Minibinder variants against an E. coli tRNA deaminase

The starting design is an 82-residue helical minibinder that sits with its first two helices against the tRNA-specific adenosine deaminase of Escherichia coli O6:H1.

Target sequence: MSEVEFSHEYWMRHAMTLAKRAWDEREVPVGAVLVHNNRVIGEGWNRPIGRHDPTAHAEIMALRQGGLVMQNYRLIDATLYVTLEPCVMCAGAMIHSRIGRVVFGARDAKTGAAGSLMDVLHHPGMNHRVEITEGILADECAALLSDFFRMRRQEIKAQKKAQSSTD

Starting binder: SLSDREQDEFLDAYDKFLDKMEPYFDYYFLNDFLNAGGNQTIDMIEALLRQLDEYEYLMDDEDRELARQMRRYLRKMRRARQ

In silico complex, binder last:
Amino acid sequence: MSEVEFSHEYWMRHAMTLAKRAWDEREVPVGAVLVHNNRVIGEGWNRPIGRHDPTAHAEIMALRQGGLVMQNYRLIDATLYVTLEPCVMCAGAMIHSRIGRVVFGARDAKTGAAGSLMDVLHHPGMNHRVEITEGILADECAALLSDFFRMRRQEIKAQKKAQSSTD
Amino acid sequence: SLSDREQDEFLDAYDKFLDKMEPYFDYYFLNDFLNAGGNQTIDMIEALLRQLDEYEYLMDDEDRELARQMRRYLRKMRRARQ
């Protein structure tokens, strides 16, 4: 009897729930889930501020958990779902982990290394190819980011107004 | 110092400026800048504007004008504090 296979959208919605944990911590709301054989082997959300760790991106957290679950730093045939296009650090980690595919939601024009700023994953000098699926729930993933920064701007406006009232 | 009306006008202009300039900054840098919150000074905002000069060639005319308007506001605020 075969197991039910879940869509890319199903797993991206899981990654989005993890992004909301980062939101609650005032971290840039990016979430990631690592899937192998239709099972979650790693979960992550951005925590660089709270962990005091410049490498604490959602993707890195998910890959580290996957390594522990699999007892292997090579995560062959795993698929990583992330709500935002991975940066150069995370793209490098994906190559080293030998995952089969990254699936991302929104593009990151400024720091994206899967086609926007540069393409690390498909650079011809790399010794492993990570397949790319992009645009899964892209509008919802982008809206999560824009909504977060709108919330942060409103907090600042309120803080500055309160500060002036006490001066 | 600025009147209540003048401060409200600045805060509204500042909100619009941050919203329009969001695509020109990486998300982590922007979040760190926003985390300074009420402690942002005129000097910090002017430093942000100088970083935008590297991206001026990507801006449309509306974005460029918004950045110029923000600089004018900061000059007014600096003079009002003296």

Binder helix 1 runs along the target's C-terminal helix, past R153, K157 and K160. Helix 2 lies against target V28 and F149 and reaches N46 and H57. All structures and outcomes here are computed, and none has been checked by experiment. Mutations always refer to the binder, and the parent is the best design so far.

Trial 1. Problem: What does E22V + Y27F do in helices 1 and 2? Solution: It is predicted to be harmless, and the parent stays. V22 loses a salt bridge to target R153 but still touches F149, while F27 keeps all the tyrosine's packing partners. Neither that bridge nor the tyrosine hydroxyl appears essential.

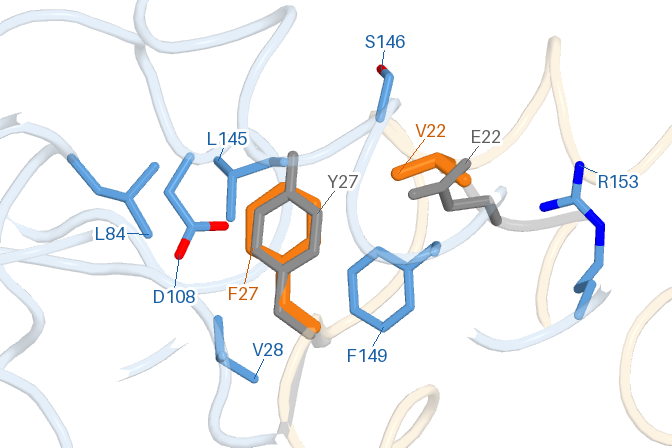
E22V + Y27F near target V28, F149 and R153, with old side chains gray, new ones orange and target residues blue. Only one of the repeated predictions is pictured each time, with dashes for its possible hydrogen bonds; the description keeps to bonds found in a majority of the models.

Trial 2. Problem: How does Y14L + A47E fare in helices 1 and 3? Solution: Predicted affinity increases greatly, and this becomes the parent. Y14 lay against target K160, whereas L14 only grazes R153; position 47 has no steady contact either way. Binder L11 gains packing on target I156, and binder D19 a salt bridge to R150. A smaller residue at 14 may let helix 1 settle better, though neither mutation is tested alone.

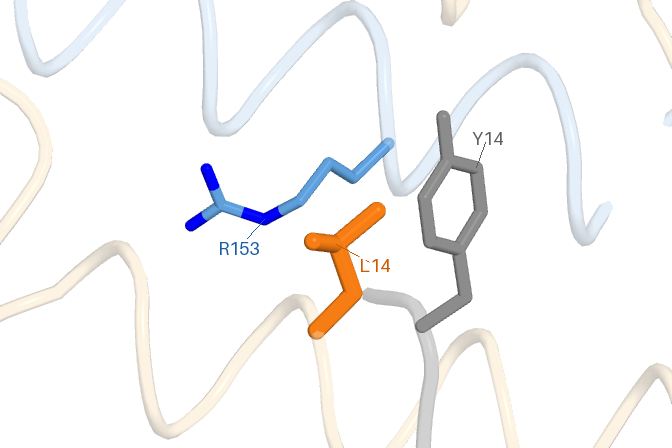
Y14L near target R153, with the old binder laid onto the new pose.

Trial 3. Problem: What follows from L18M + Y28E in helices 1 and 2? Solution: The modelled interaction gets weaker, so the pair is dropped. M18 rests on target R153 as leucine did. E28 hydrogen-bonds to target N46 and H57 but gives up the ring's packing on target V28, N46 and P48. Polar bonds may be a poor replacement for that broad aromatic surface.

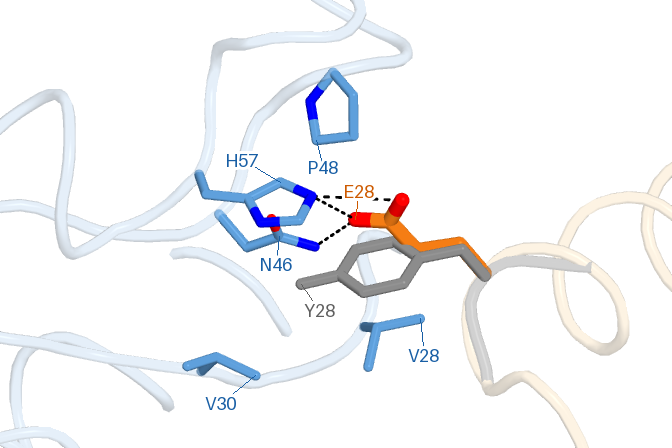
Y28E among target V28, N46, P48 and H57.

Trial 4. Problem: And Q7E + L34Y, in the same two helices? Solution: Predicted affinity decreases, and the parent stays. E7 largely loses glutamine's contact with target K160. Y34 adds target R152 to leucine's partners, F149, R153 and I156, but binder D8 loses its bridge to K160 and binder L11 leaves I156. The bulkier ring may displace helix 1.

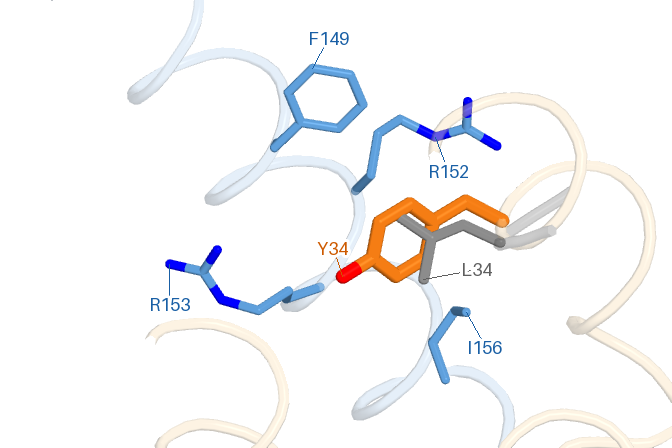
L34Y beside target F149, R152, R153 and I156.

Trial 5. Problem: What is the effect of D8I in helix 1 with L30R in helix 2? Solution: D8I + L30R is predicted to be very harmful and is discarded. In the parent, D8 pairs with target K160 and L30 lies on target F149. The variant cannot be placed reliably, so its contacts are unknown. Removing a salt bridge and putting charge on a hydrophobic patch are both plausible causes.

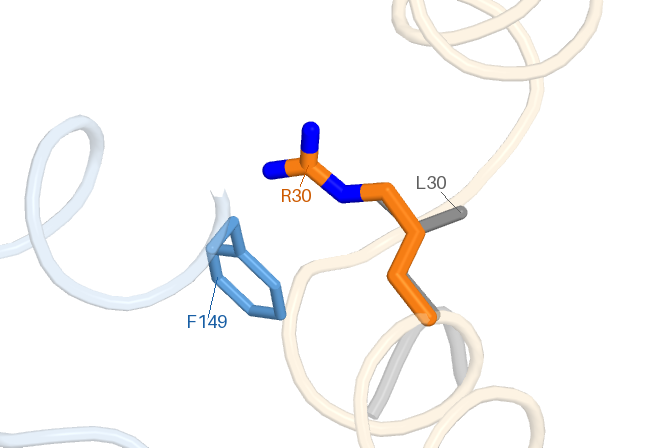
L30R with target F149.

Trial 6. Problem: What if D12W + D32Q removes an acid from each of the first two helices? Solution: Predicted affinity is about the same, and the parent stays. W12 forfeits the salt bridge to target K157, while position 32 only brushes target I49 before and after. Both acids seem dispensable.

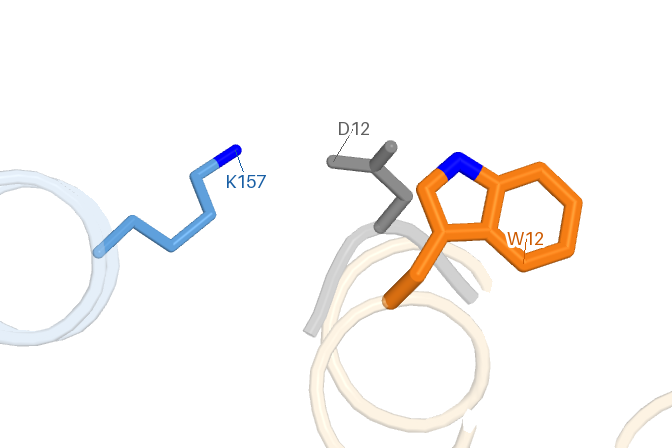
D12W with target K157.

Trial 7. Problem: Does D12E + N35D, in helices 1 and 2, alter the picture? Solution: The modelled interaction hardly changes, so neither mutation is kept. E12 preserves the bridge to target K157, and D35 turns a hydrogen bond with target R152 into a salt bridge. The extra charge pair brings no evident benefit, perhaps because water competes for it.

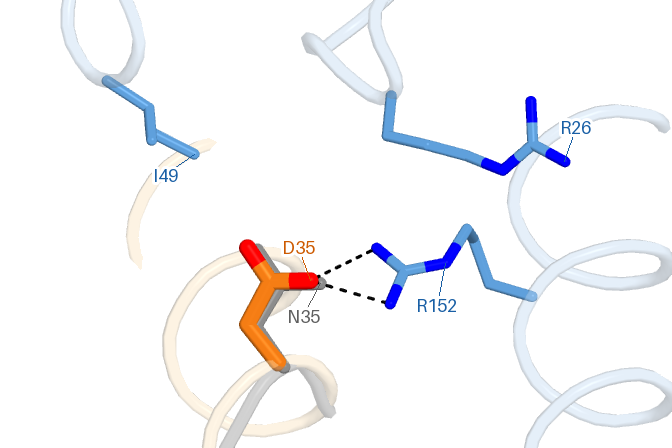
N35D near target R26, I49 and R152.

Trial 8. Problem: How does the binder take E22P + Q51R in helices 1 and 3? Solution: Predicted affinity decreases sharply, and the pair is dropped. E22 touched target S146 and F149 and bridged to R153; P22 holds none of these. R51 brings positive charge close to target K110, which glutamine only skimmed. Proline may distort the helix, and repulsion may add to the cost.

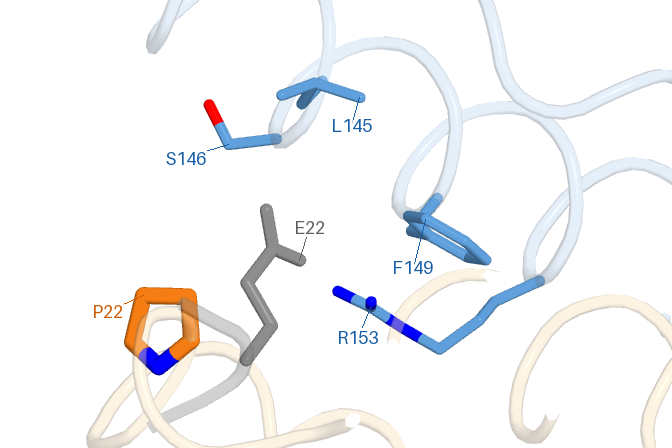
E22P with target S146, F149 and R153.

Trial 9. Problem: What about E22R + N35Y in helices 1 and 2? Solution: The modelled interaction gets much weaker, and the parent stays. R22 lies along target L145, S146 and F149 without bridging to R153. Y35 exchanges the hydrogen bond to target R152 for packing on target I49. Since valine was tolerated at 22, added positive charge or the change at 35 is a likelier cause than the missing bridge.

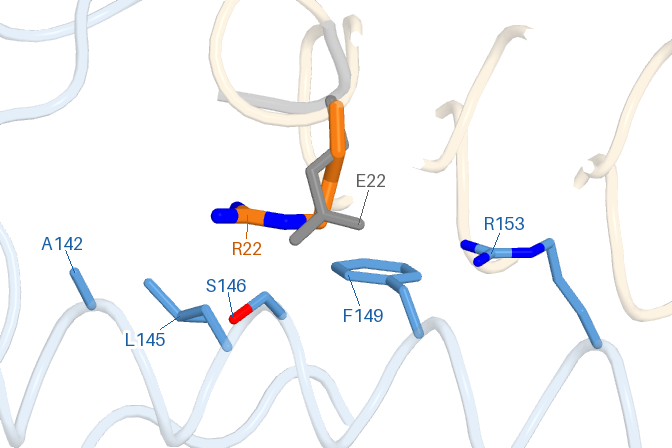
E22R beside target L145, S146, F149 and R153.

Trial 10. Problem: Where does L14F + Y28D, also in helices 1 and 2, lead? Solution: It is predicted to be very harmful and is not kept. F14 loses even leucine's faint contact with target R153. D28 scarcely reaches target V28 and abandons target N46, P48 and H57. As with glutamate, an acid seems unable to fill the tyrosine's place, although the ring at 14 may also contribute.

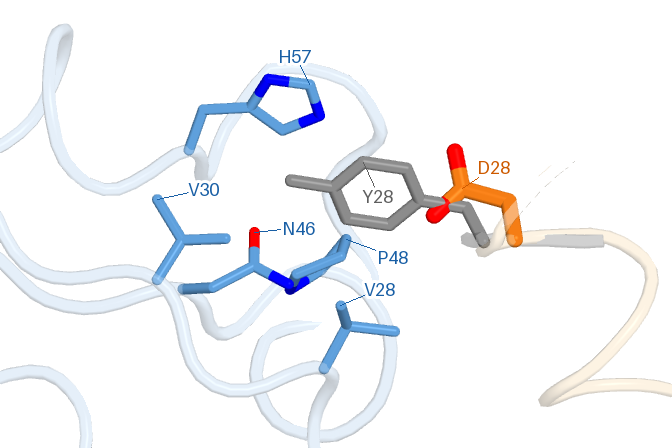
Y28D with target V28, N46, P48 and H57.

Trial 11. Problem: What happens with D15E + P23W, both in helix 1? Solution: A large decrease in predicted affinity leaves the parent in place. E15 still touches target R153 but loses aspartate's salt bridge and backbone hydrogen bond to it. W23 merely brushes target A109, as proline did, and K110. Acid length may matter at 15, or replacing proline may reshape the backbone.

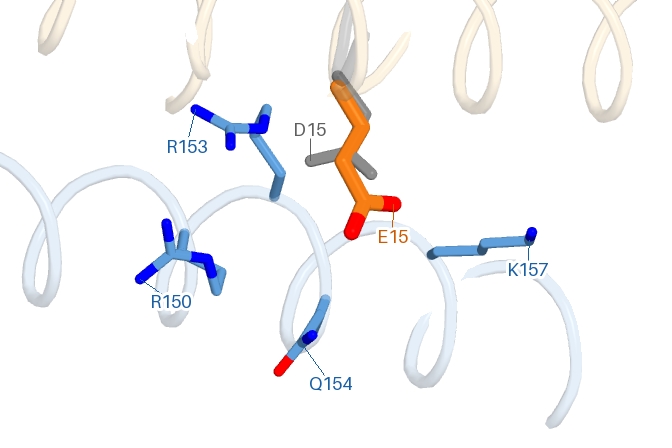
D15E near target R150, R153, Q154 and K157.

Trial 12. Problem: How does helix 1 respond to Q7M + D12L? Solution: The pair is predicted to be harmful and is set aside. M7 keeps the contact with target K160. L12 loses the bridge to target K157, which now packs against binder D15 instead of L11. That bridge was lost harmlessly in trial 6, so the contacts do not clearly explain this result.

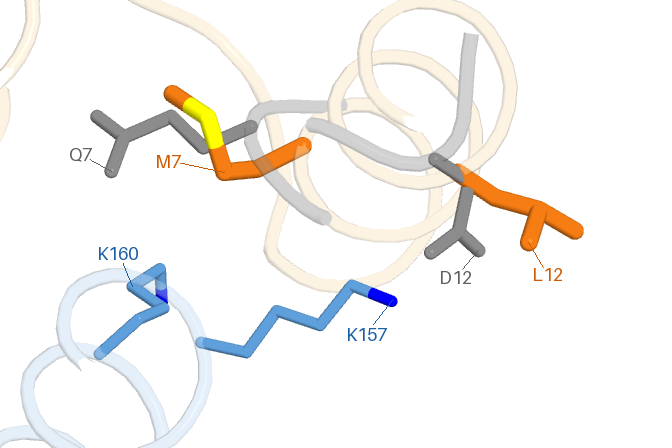
Q7M + D12L with target K157 and K160.

Trial 13. Problem: What comes of L18R + Q51L in helices 1 and 3? Solution: The modelled interaction gets far weaker, and the parent stays. L18 rested on target R153; R18 instead touches F149 and approaches the positive R150. Binder D19 loses its bridge to R153, while position 51 still only skims target K110. Repulsion probably shifts helix 1 along this basic surface.

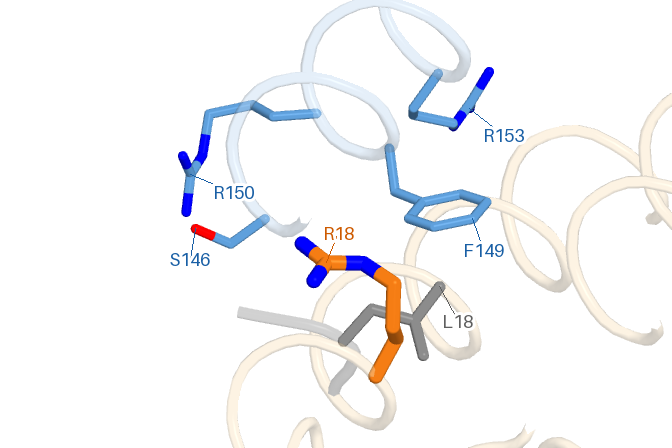
L18R among target F149, R150 and R153.

Trial 14. Problem: How does Y27W + M70L fare in helices 2 and 4? Solution: It is predicted to be helpful and becomes the parent. W27 keeps target V28, L145 and F149 but leaves L84 and D108, and binder D15 gains a hydrogen bond to target Q154. Position 70 has no steady target contact before or after. The larger ring may suit the hydrophobic patch, though an indirect effect of L70 is possible.

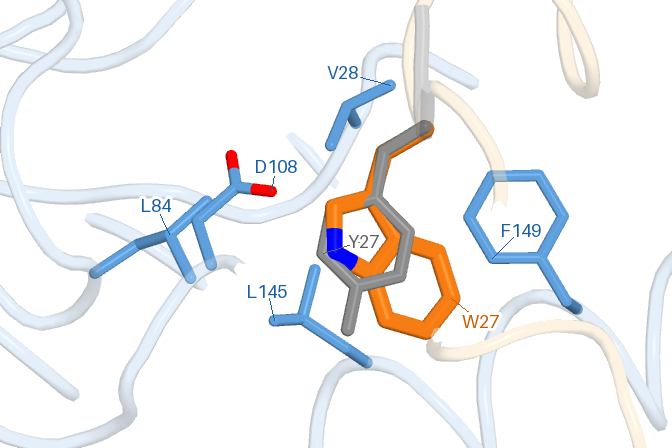
Y27W with target V28, L84, D108, L145 and F149.

Trial 15. Problem: What does W27Y + N31Q do within helix 2? Solution: Predicted affinity decreases, so W27 and N31 stay. Y27 regains target L84 and D108. Q31 keeps asparagine's contacts with target V28, F148, F149 and the R26 backbone, and adds R152. However, hydrogen bonds from binder D15 to target Q154 and binder Y55 to target K110 disappear. The result fits a preference for tryptophan, but the longer amide could share the cost.

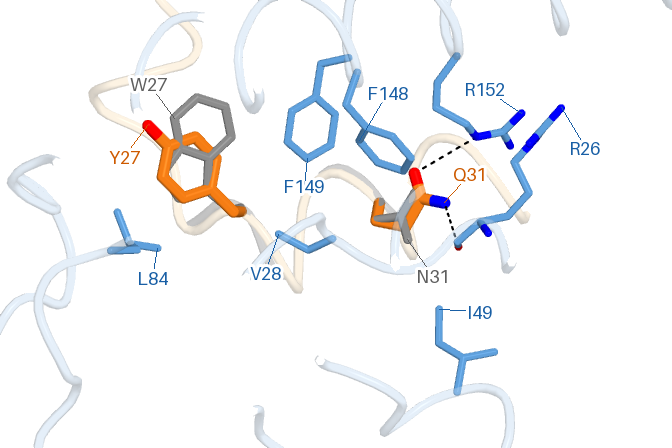
W27Y + N31Q near target R26, V28, F149 and R152.

Trial 16. Problem: What is the effect of N35T + L52I in helices 2 and 3? Solution: The modelled interaction gets stronger, and both mutations are kept. T35 hydrogen-bonds to target R152 as asparagine did, and position 52 makes no steady contact in either form. Binder D4 and N31 gain hydrogen bonds to target S164 and R152 respectively, and binder E22 gains packing on F149. The mutated residues' own contacts do not explain the gain, which may reflect a subtle repositioning.

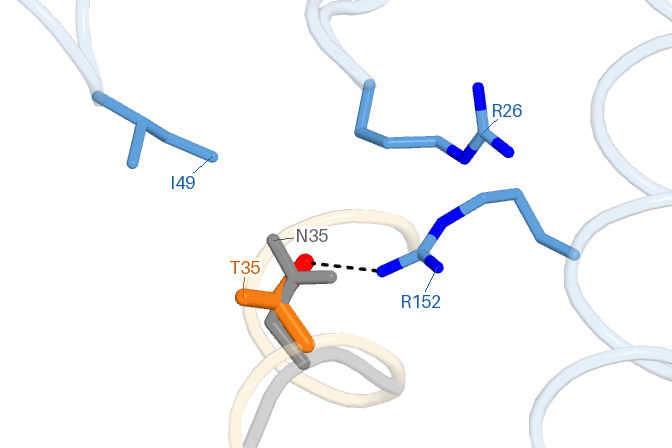
N35T near target R26, I49 and R152.

The best design overall comes from trial 16. It carries Y14L + Y27W + N35T + A47E + L52I + M70L, and its predicted affinity is far above that of the start.

Final binder: SLSDREQDEFLDALDKFLDKMEPYFDWYFLNDFLTAGGNQTIDMIEELLRQIDEYEYLMDDEDRELARQLRRYLRKMRRARQ

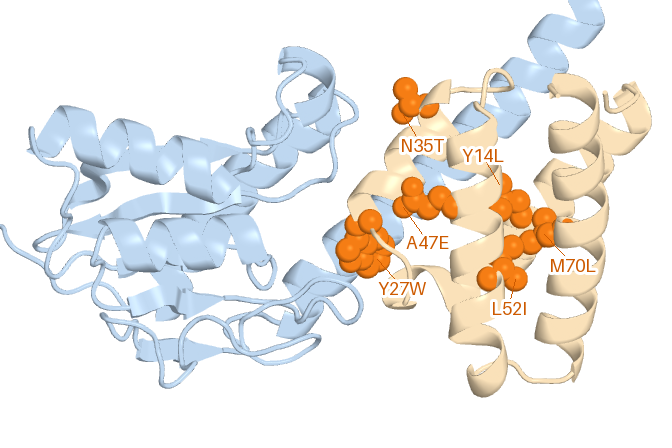
The final complex, with the target pale blue, the binder pale orange and side chains that differ from the start as orange spheres.

What does this target want from a binder? The predictions favor an acidic helix 1 along the target's basic helix, with binder D4 and D8 facing K160, D15 facing R153 and K157, and D19 facing R150 and R153. Leucines at binder positions 11 and 18 pack between these charges, and leucine is favored over an aromatic ring at 14. The bridges from binder D12 and E22 each appear optional.

On helix 2, the predictions favor an aromatic residue at 27, probably tryptophan, against target V28, L145 and F149, and tyrosine at 28 against target N46, P48 and H57. Binder L30 and L34 cover target F149, while small polar residues at 31 and 35 hydrogen-bond to target R152.

The predictions disfavor arginine at binder positions 18, 22, 30 and 51, proline at 22, acids at 28, a longer acid at 15 and tyrosine at 34 or 35. Because every trial changes two residues, each of these preferences remains an inference.